# Substitutions in a nanobody against Vibrio TusB

The target, TusB from Vibrio: MLHIIQSQQAIKKALFYIVSSDTILLIEDGVYCASQNHEFYQMVSGKNVFALAEDIDARGLRPYTGNDICCIDYSGFVDLTAKNIASMTWV

The starting nanobody (VHH): QVQLVESGGGLVQAGGSLRLSCAASGFTFSDYNMAWYRQAPGKEREWVAAISYVRDYTKYADSVKGRFTISRDNAKNTVYLQMNSLKPEDTAVYYCYVNTGGGYWGQGTQVTVSA

Predicted structure:
Amino acid sequence: MLHIIQSQQAIKKALFYIVSSDTILLIEDGVYCASQNHEFYQMVSGKNVFALAEDIDARGLRPYTGNDICCIDYSGFVDLTAKNIASMTWV
Amino acid sequence: QVQLVESGGGLVQAGGSLRLSCAASGFTFSDYNMAWYRQAPGKEREWVAAISYVRDYTKYADSVKGRFTISRDNAKNTVYLQMNSLKPEDTAVYYCYVNTGGGYWGQGTQVTVSA
């Protein structure tokens, strides 16, 4: 299942529903969780996690993004949703 | 059971090249990001490179960017690290890594770069 995280606080709720095989995609303000200095980084670190590159770049987060966070563009976003036939968005 | 088996390490002169392989089993390889880490004696394990399962997006540590290339072959369940222009500071045990809900490490392959 794909979990799309749109805000920083949404990750806390989503974690109760994320299982080991799930993929996490951070978008919009959710991309702050990708910063290795952010308080919620430990909640996503080491998981199968992506961040939308456009949202990362718009916030100047590229130099702070954790090594285990894969940045993808909109084409990568489309492919993630196609590969994961089930998805849930957390606002 | 998740298994990662690295190979291709060895002794090489500075400026030389090596290709590391990591054979993966026990999970659906094509559904997970893969990474390489390394650990030099007396130092902490450090991240080297990663490759995504969607569109093979790649990411590299600054110390290896332009010299190392990560790639994957989903048909062979294998991830590779092509290491060019090797330096003595690249000397380390190299580990393959995957997170399938828990983090799994290979046993490592030694790379030694002599001056």
């Amino acid at each position: 299942m794909l979990h799309i995280i749109q805000s920083q606080q949404a990750i806390k709720k989503a974690l109760f529903y994320i299982v080991s095989s799930d993929t996490i995609l951070l978008i919009e303000d959710g991309v702050y969780c990708a910063s290795q200095n952010h308080e919620f980084y430990q909640m996503v670190s080491g998981k199968n996690v992506f961040a939308l590159a456009e949202d990362i770049d718009a916030r100047g987060l590229r130099p702070y993004t954790g090594n285990d966070i894969c940045c993808i563009d909109y084409s990568g976003f489309v492919d993630l949703t196609a590969k994961n036939i089930a998805s849930m968005t957390w606002v | 059971q998740v298994q990662l088996v690295e190979s291709g390490g060895g002794l090489v002169q500075a400026g030389g090249s090596l290709r590391l392989s990591c054979a993966a089993s026990g999970f659906t390889f094509s559904d997970y990001n893969m990474a390489w880490y390394r650990q030099a004696p007396g130092k902490e394990r450090e991240w080297v490179a990663a490759i995504s399962y969607v569109r093979d997006y790649t990411k590299y540590a600054d110390s290896v960017k332009g010299r190392f290339t990560i790639s994957r072959d989903n048909a062979k369940n294998t991830v590779y690290l092509q290491m060019n222009s090797l330096k003595p500071e690249d000397t380390a045990v190299y580990y393959c890594y995957v997170n399938t809900g828990g983090g799994y490490w290979g046993q490592g392959t030694q790379v030694t770069v002599s001056a």

The site on TusB combined strand residues, including T23, F50, C70 and I72, with a helical stretch from S75 to K83 and the surrounding loops. In the starting design, the nanobody's CDR2 lay across the strands and helix, CDR1 met target N48 and K83, and CDR3 reached target G46 and K47. Framework W47 rested against target N67.

All structures and outcomes here came from model predictions, and none from experiment. Numbering runs sequentially along each chain, without an antibody scheme. Each mutant was built on and compared with the best design so far, called the template.

## Y57K

The Y57K mutant was predicted to bind far more weakly than the template. In CDR2, Y57 had lain against target C70, I72 and G76 and hydrogen bonded to D73. With lysine, the model found no reliable binding arrangement. A positive charge might seem to suit D73, but a flexible chain probably could not replace the ring's broad surface.

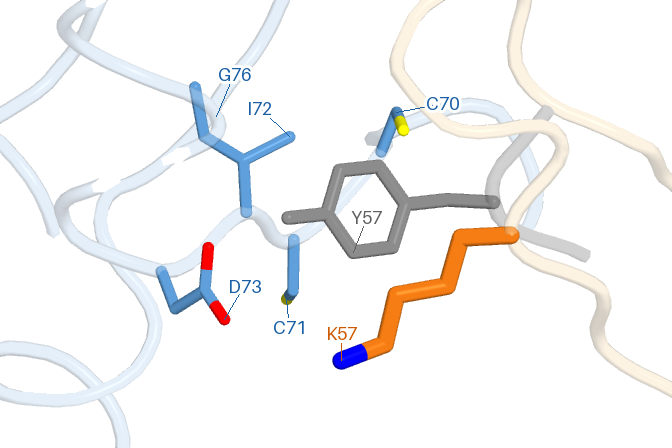
Y57K near target C70, I72, D73 and G76, with the old side chain gray, the new one orange and target residues blue. Dashes in these pictures mark polar contacts in a single prediction; the text follows the consensus of the predictions, so the two can differ.

## S52Y+Y57L

In the model, S52Y+Y57L made the nanobody much less sticky toward TusB. The small S52 of CDR2 had sat against target F50 and C70, and the mutant could not be placed with confidence. Tyrosine may have crowded that spot, while leucine lacked the ring and hydroxyl of Y57. Either could have been responsible.

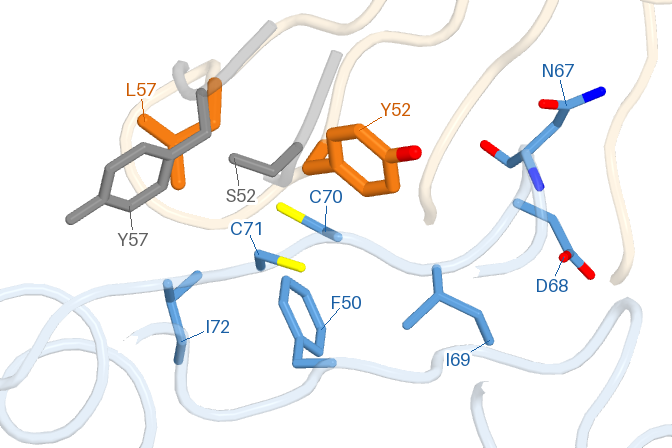
S52Y+Y57L near target F50, N67, C70 and I72.

## R55Q

Going by the prediction, R55Q likely cut binding sharply. R55, also in CDR2, had leaned on target S75 and D79 and formed a salt bridge with D79. Glutamine is polar but shorter and neutral, and no dependable complex emerged, suggesting that the charge pair helped anchor the loop.

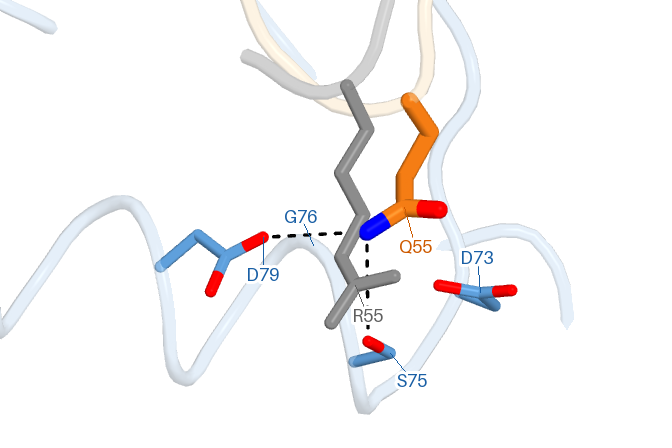
R55Q near target D73, S75, G76 and D79.

## Y97T+G101T

For Y97T+G101T, predicted binding was far stronger than the template's. In CDR3, Y97 had only grazed target G46, and G101 had only brushed S20. T97 made no lasting contact, but T101 settled against target S20 and K47.

Nearby, binder T100 gained hydrogen bonds to the backbones of S20 and G46, and binder N33 met F50, while binder N99 lost its hold on G46. CDR3 seemed to have reseated, though neither substitution could be credited alone. Both were carried forward.

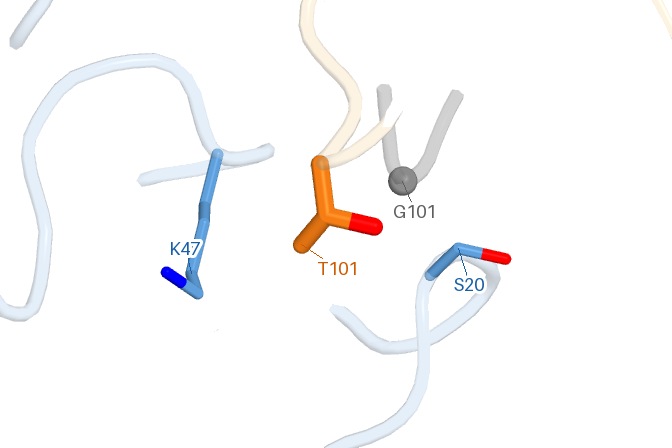
G101T, from Y97T+G101T, near target S20 and K47.

## Y57F

Y57F left the nanobody less sticky in the model. In this template, Y57 hydrogen bonded to both target D73 and the G76 backbone. Phenylalanine lost those bonds and the contacts with C70 and G76, keeping only I72, although binder R55 gained a hydrogen bond to S75. The drop was milder than with lysine, so the ring and the hydroxyl probably both contributed.

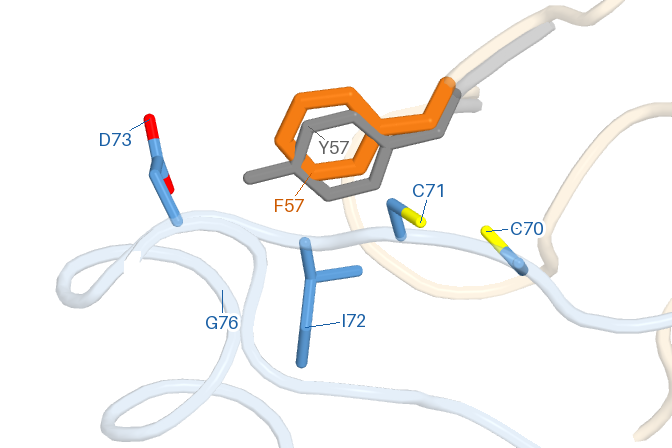
Y57F near target C70, I72, D73 and G76.

## T100R

The calculation indicated that T100R likely enhanced binding. Arginine kept this CDR3 position's backbone hydrogen bond with target G46 but gave up the bond to the S20 backbone. Binder N99 gained a hydrogen bond to the D68 backbone, T101 traded packing against K47 for a hydrogen bond to it, and binder Y32 lost touch with S21.

The arginine side chain had no clear partner, so any benefit may have been indirect. T100R joined the template.

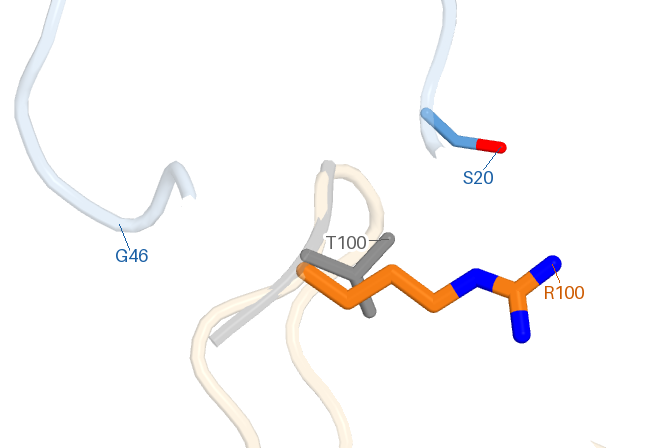
T100R near target S20 and G46.

## Y53E+R55G

The Y53E+R55G mutant was expected to bind far more weakly than the template, and had no trustworthy placement. Y53 in CDR2 had nestled among target T23, N48, F50, L80 and K83, hydrogen bonding to T23 and N84. Glutamate would bring charge to a partly hydrophobic patch, while glycine removed the salt bridge to D79. This pair could not separate the two effects.

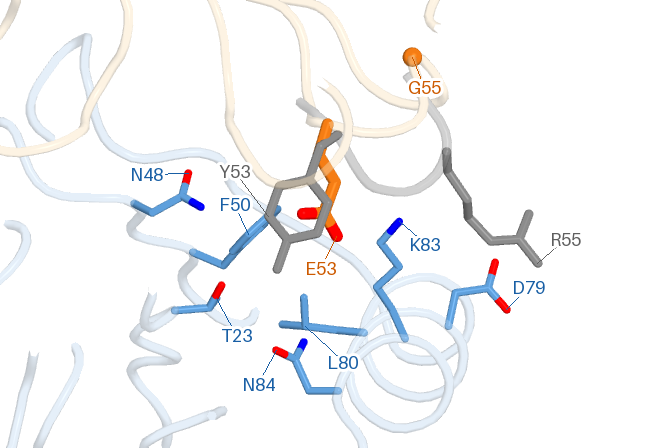
Y53E+R55G laid onto the template's pose, near target T23, F50, D79, L80 and K83.

## S30Y+Y57L

As modelled, S30Y+Y57L made the nanobody much less sticky. S30 in CDR1 had hydrogen bonded to target K83 through its backbone, which tyrosine could in principle also do, but no convincing complex formed. Given the other results at 57, leucine was the likelier cause, although S30Y was not tested alone.

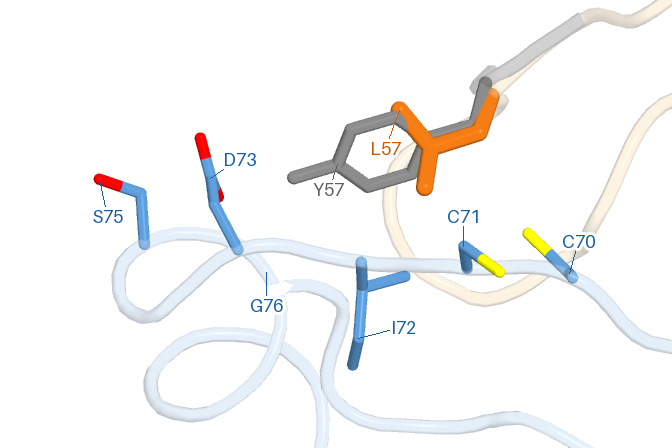
Y57L, from S30Y+Y57L, laid onto the template's pose near target C70, I72, D73 and G76.

## Y32F

According to the model, Y32F likely strengthened binding. Y32 in CDR1 had hydrogen bonded to the target's S20 backbone, whereas phenylalanine rested against S21 and N48. Binder R100 now touched and hydrogen bonded to S20, and N99 formed a backbone-to-backbone bond with N48.

Removing the hydroxyl may have let the ring sit closer and freed S20 for CDR3. Y32F was carried forward.

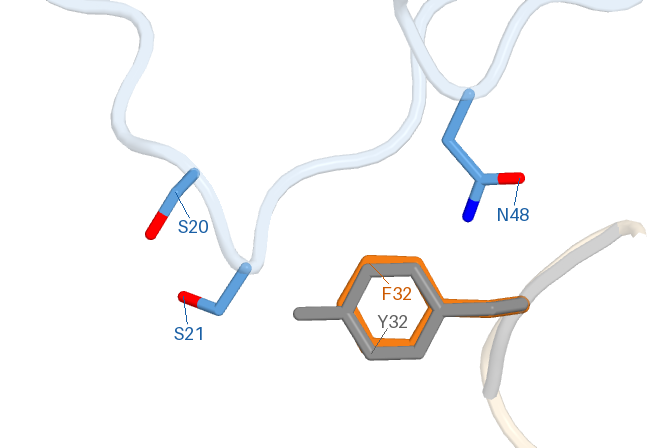
Y32F near target S20, S21 and N48.

## V54Y

Binding of the V54Y mutant was computed to be far weaker than the template's. V54 in CDR2 had fitted against target F50 and L80. Tyrosine kept F50, reached I72, G76 and D79, and hydrogen bonded to D79, but left L80.

Its neighbours also suffered: binder Y53 lost its packing against T23 and its bond to N84, and N33 lost F50. The larger ring probably pushed them out of position, outweighing its own new contacts.

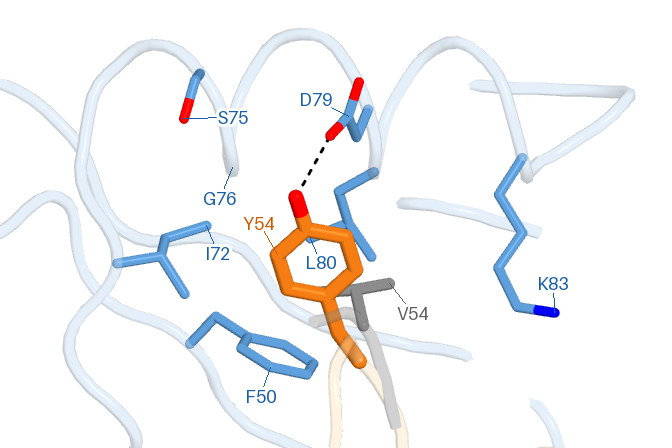
V54Y near target F50, I72, G76, D79 and L80.

## Y53W

Y53W rendered the nanobody much less sticky in the prediction. Tryptophan still met target F50, L80 and K83, but lost T23, N48 and N84, including tyrosine's hydrogen bonds. Binder D31 also lost its salt bridge to K83, while V54 picked up G76. The bulkier ring apparently suited the hydrophobic part of the patch but missed its polar rim.

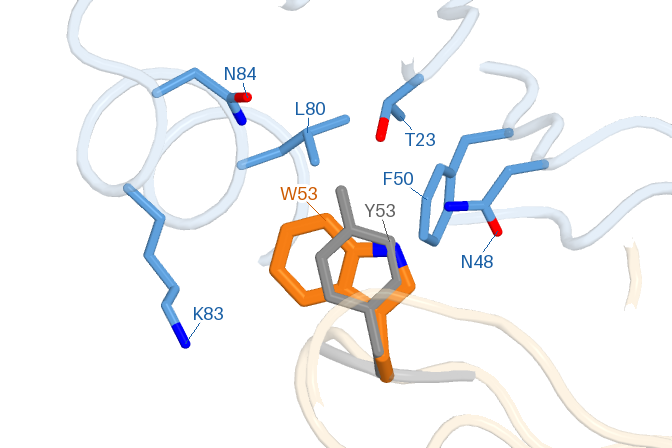
Y53W near target T23, N48, F50, L80, K83 and N84.

## R55G

The model suggested that R55G likely diminished binding greatly. Glycine had no side chain to meet target S75 or pair with D79, and the complex again became uncertain. Since glutamine had fared similarly, the lost arginine was a likelier cause than added flexibility. This substitution could also account for the Y53E+R55G result, leaving glutamate's effect unknown.

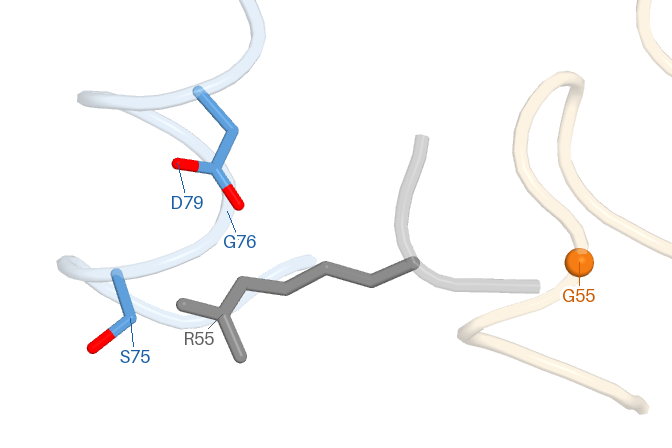
R55G laid onto the template's pose, near target S75, G76 and D79.

## N33G

With N33G, predicted binding fell far below the template's. N33 in CDR1 had touched target F50 and hydrogen bonded to N48 through its backbone. Glycine retains those backbone atoms, yet no credible arrangement emerged. The side chain may have filled space beside F50, or glycine may have loosened the loop.

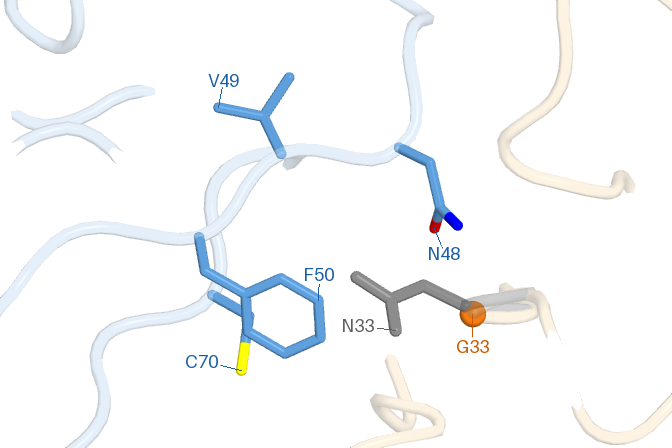
N33G laid onto the template's pose, near target N48, V49, F50 and C70.

## T101G

T101G made the modelled nanobody neither more nor less sticky. Restoring glycine removed threonine's contact with target S20 and its hydrogen bond to K47, but added a backbone-to-backbone bond with G46, which may have compensated. That hinted at a role for Y97T in the earlier gain, though the template had changed since. T101 stayed.

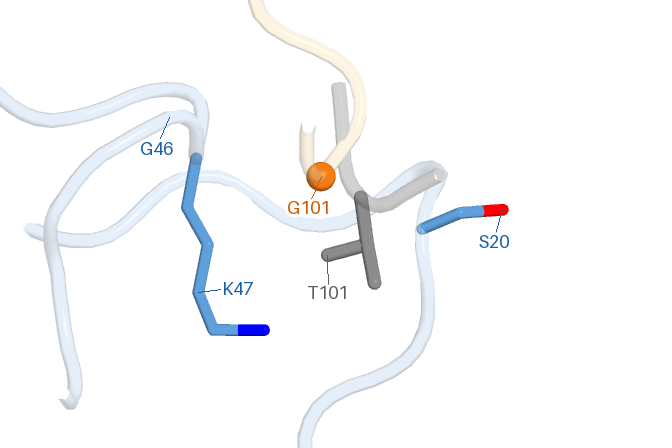
T101G near target S20, G46 and K47.

## F32L+R100N

By the model's account, F32L+R100N likely weakened binding substantially. L32 lost target S21 and only skimmed N48, while N100 lost the hydrogen bonds to S20 and G46 and hardly reached G46 at all.

Binder S30 and N33 gained bonds to K83 and N48, respectively, but Y53 slipped from T23, Y57 lost its G76 backbone bond, and N99 lost its bond with N48. The smaller side chains probably unsettled the wider interface, though their separate effects were unresolved.

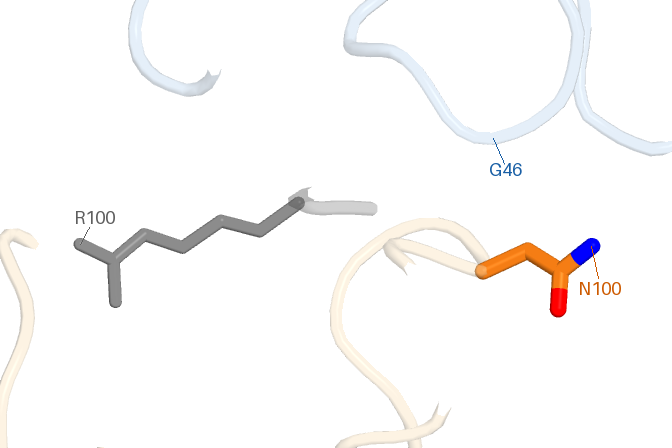
R100N, from F32L+R100N, near target G46, with the old binder laid onto the new pose.

## D31Q

The D31Q mutant was predicted to bind on par with the template. Glutamine kept this CDR1 position's backbone hydrogen bond to target N48 but lost the salt bridge to K83, while binder V54 gained contact with G76 and K83. That charge pair therefore seemed dispensable or readily compensated. D31 stayed.

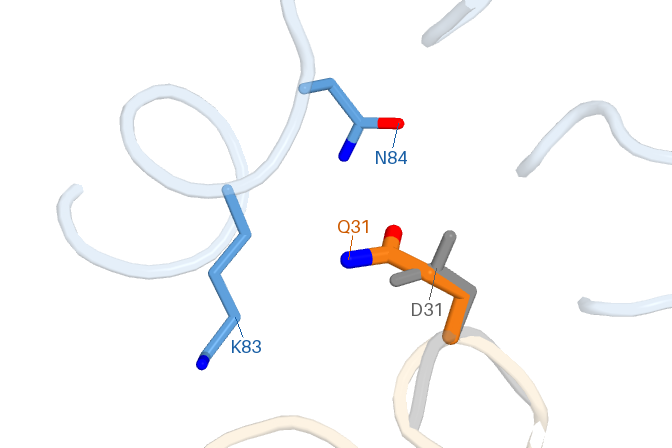
D31Q near target K83 and N84.

## The resulting design

The best design carried Y32F+Y97T+T100R+G101T. It was predicted to bind far better than the start, with a confidently modelled interface.

Its sequence: QVQLVESGGGLVQAGGSLRLSCAASGFTFSDFNMAWYRQAPGKEREWVAAISYVRDYTKYADSVKGRFTISRDNAKNTVYLQMNSLKPEDTAVYYCTVNRTGGYWGQGTQVTVSA

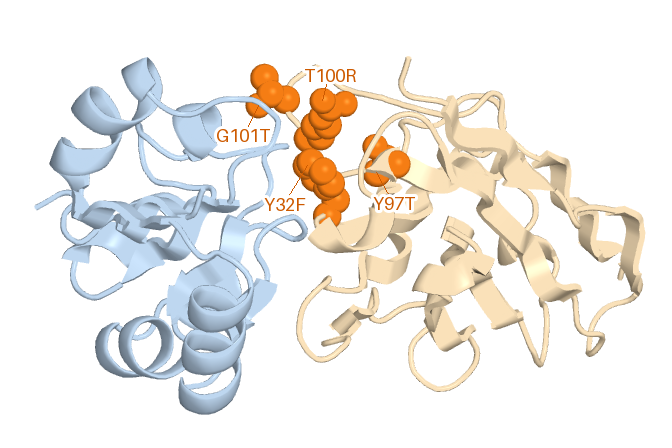
The whole final complex, with the target pale blue, the binder pale orange and side chains that differ from the start as orange spheres.

## What TusB wants from a binder

The predictions favored keeping the CDR2 core: tyrosine at 53 to span target F50 and L80 and reach T23 and N84, compact valine at 54, arginine at 55 opposite D79, and tyrosine at 57 to cover I72 and bond with D73 and G76. They also favored keeping N33 beside F50. Binder S52, K59 and W47 contacted the target too, but were never changed individually.

The predicted gains came around the target's S20–S21 and G46–N48 loops, with phenylalanine at binder position 32, arginine at 100, and the Y97T+G101T pair. Positions 31 and 101 tolerated the alternatives tried, both of which made backbone hydrogen bonds.

The predictions disfavored tryptophan at 53, a bulky ring at 54, losing the charge at 55, replacing tyrosine at 57, glycine at 33, and shrinking 32 and 100 together.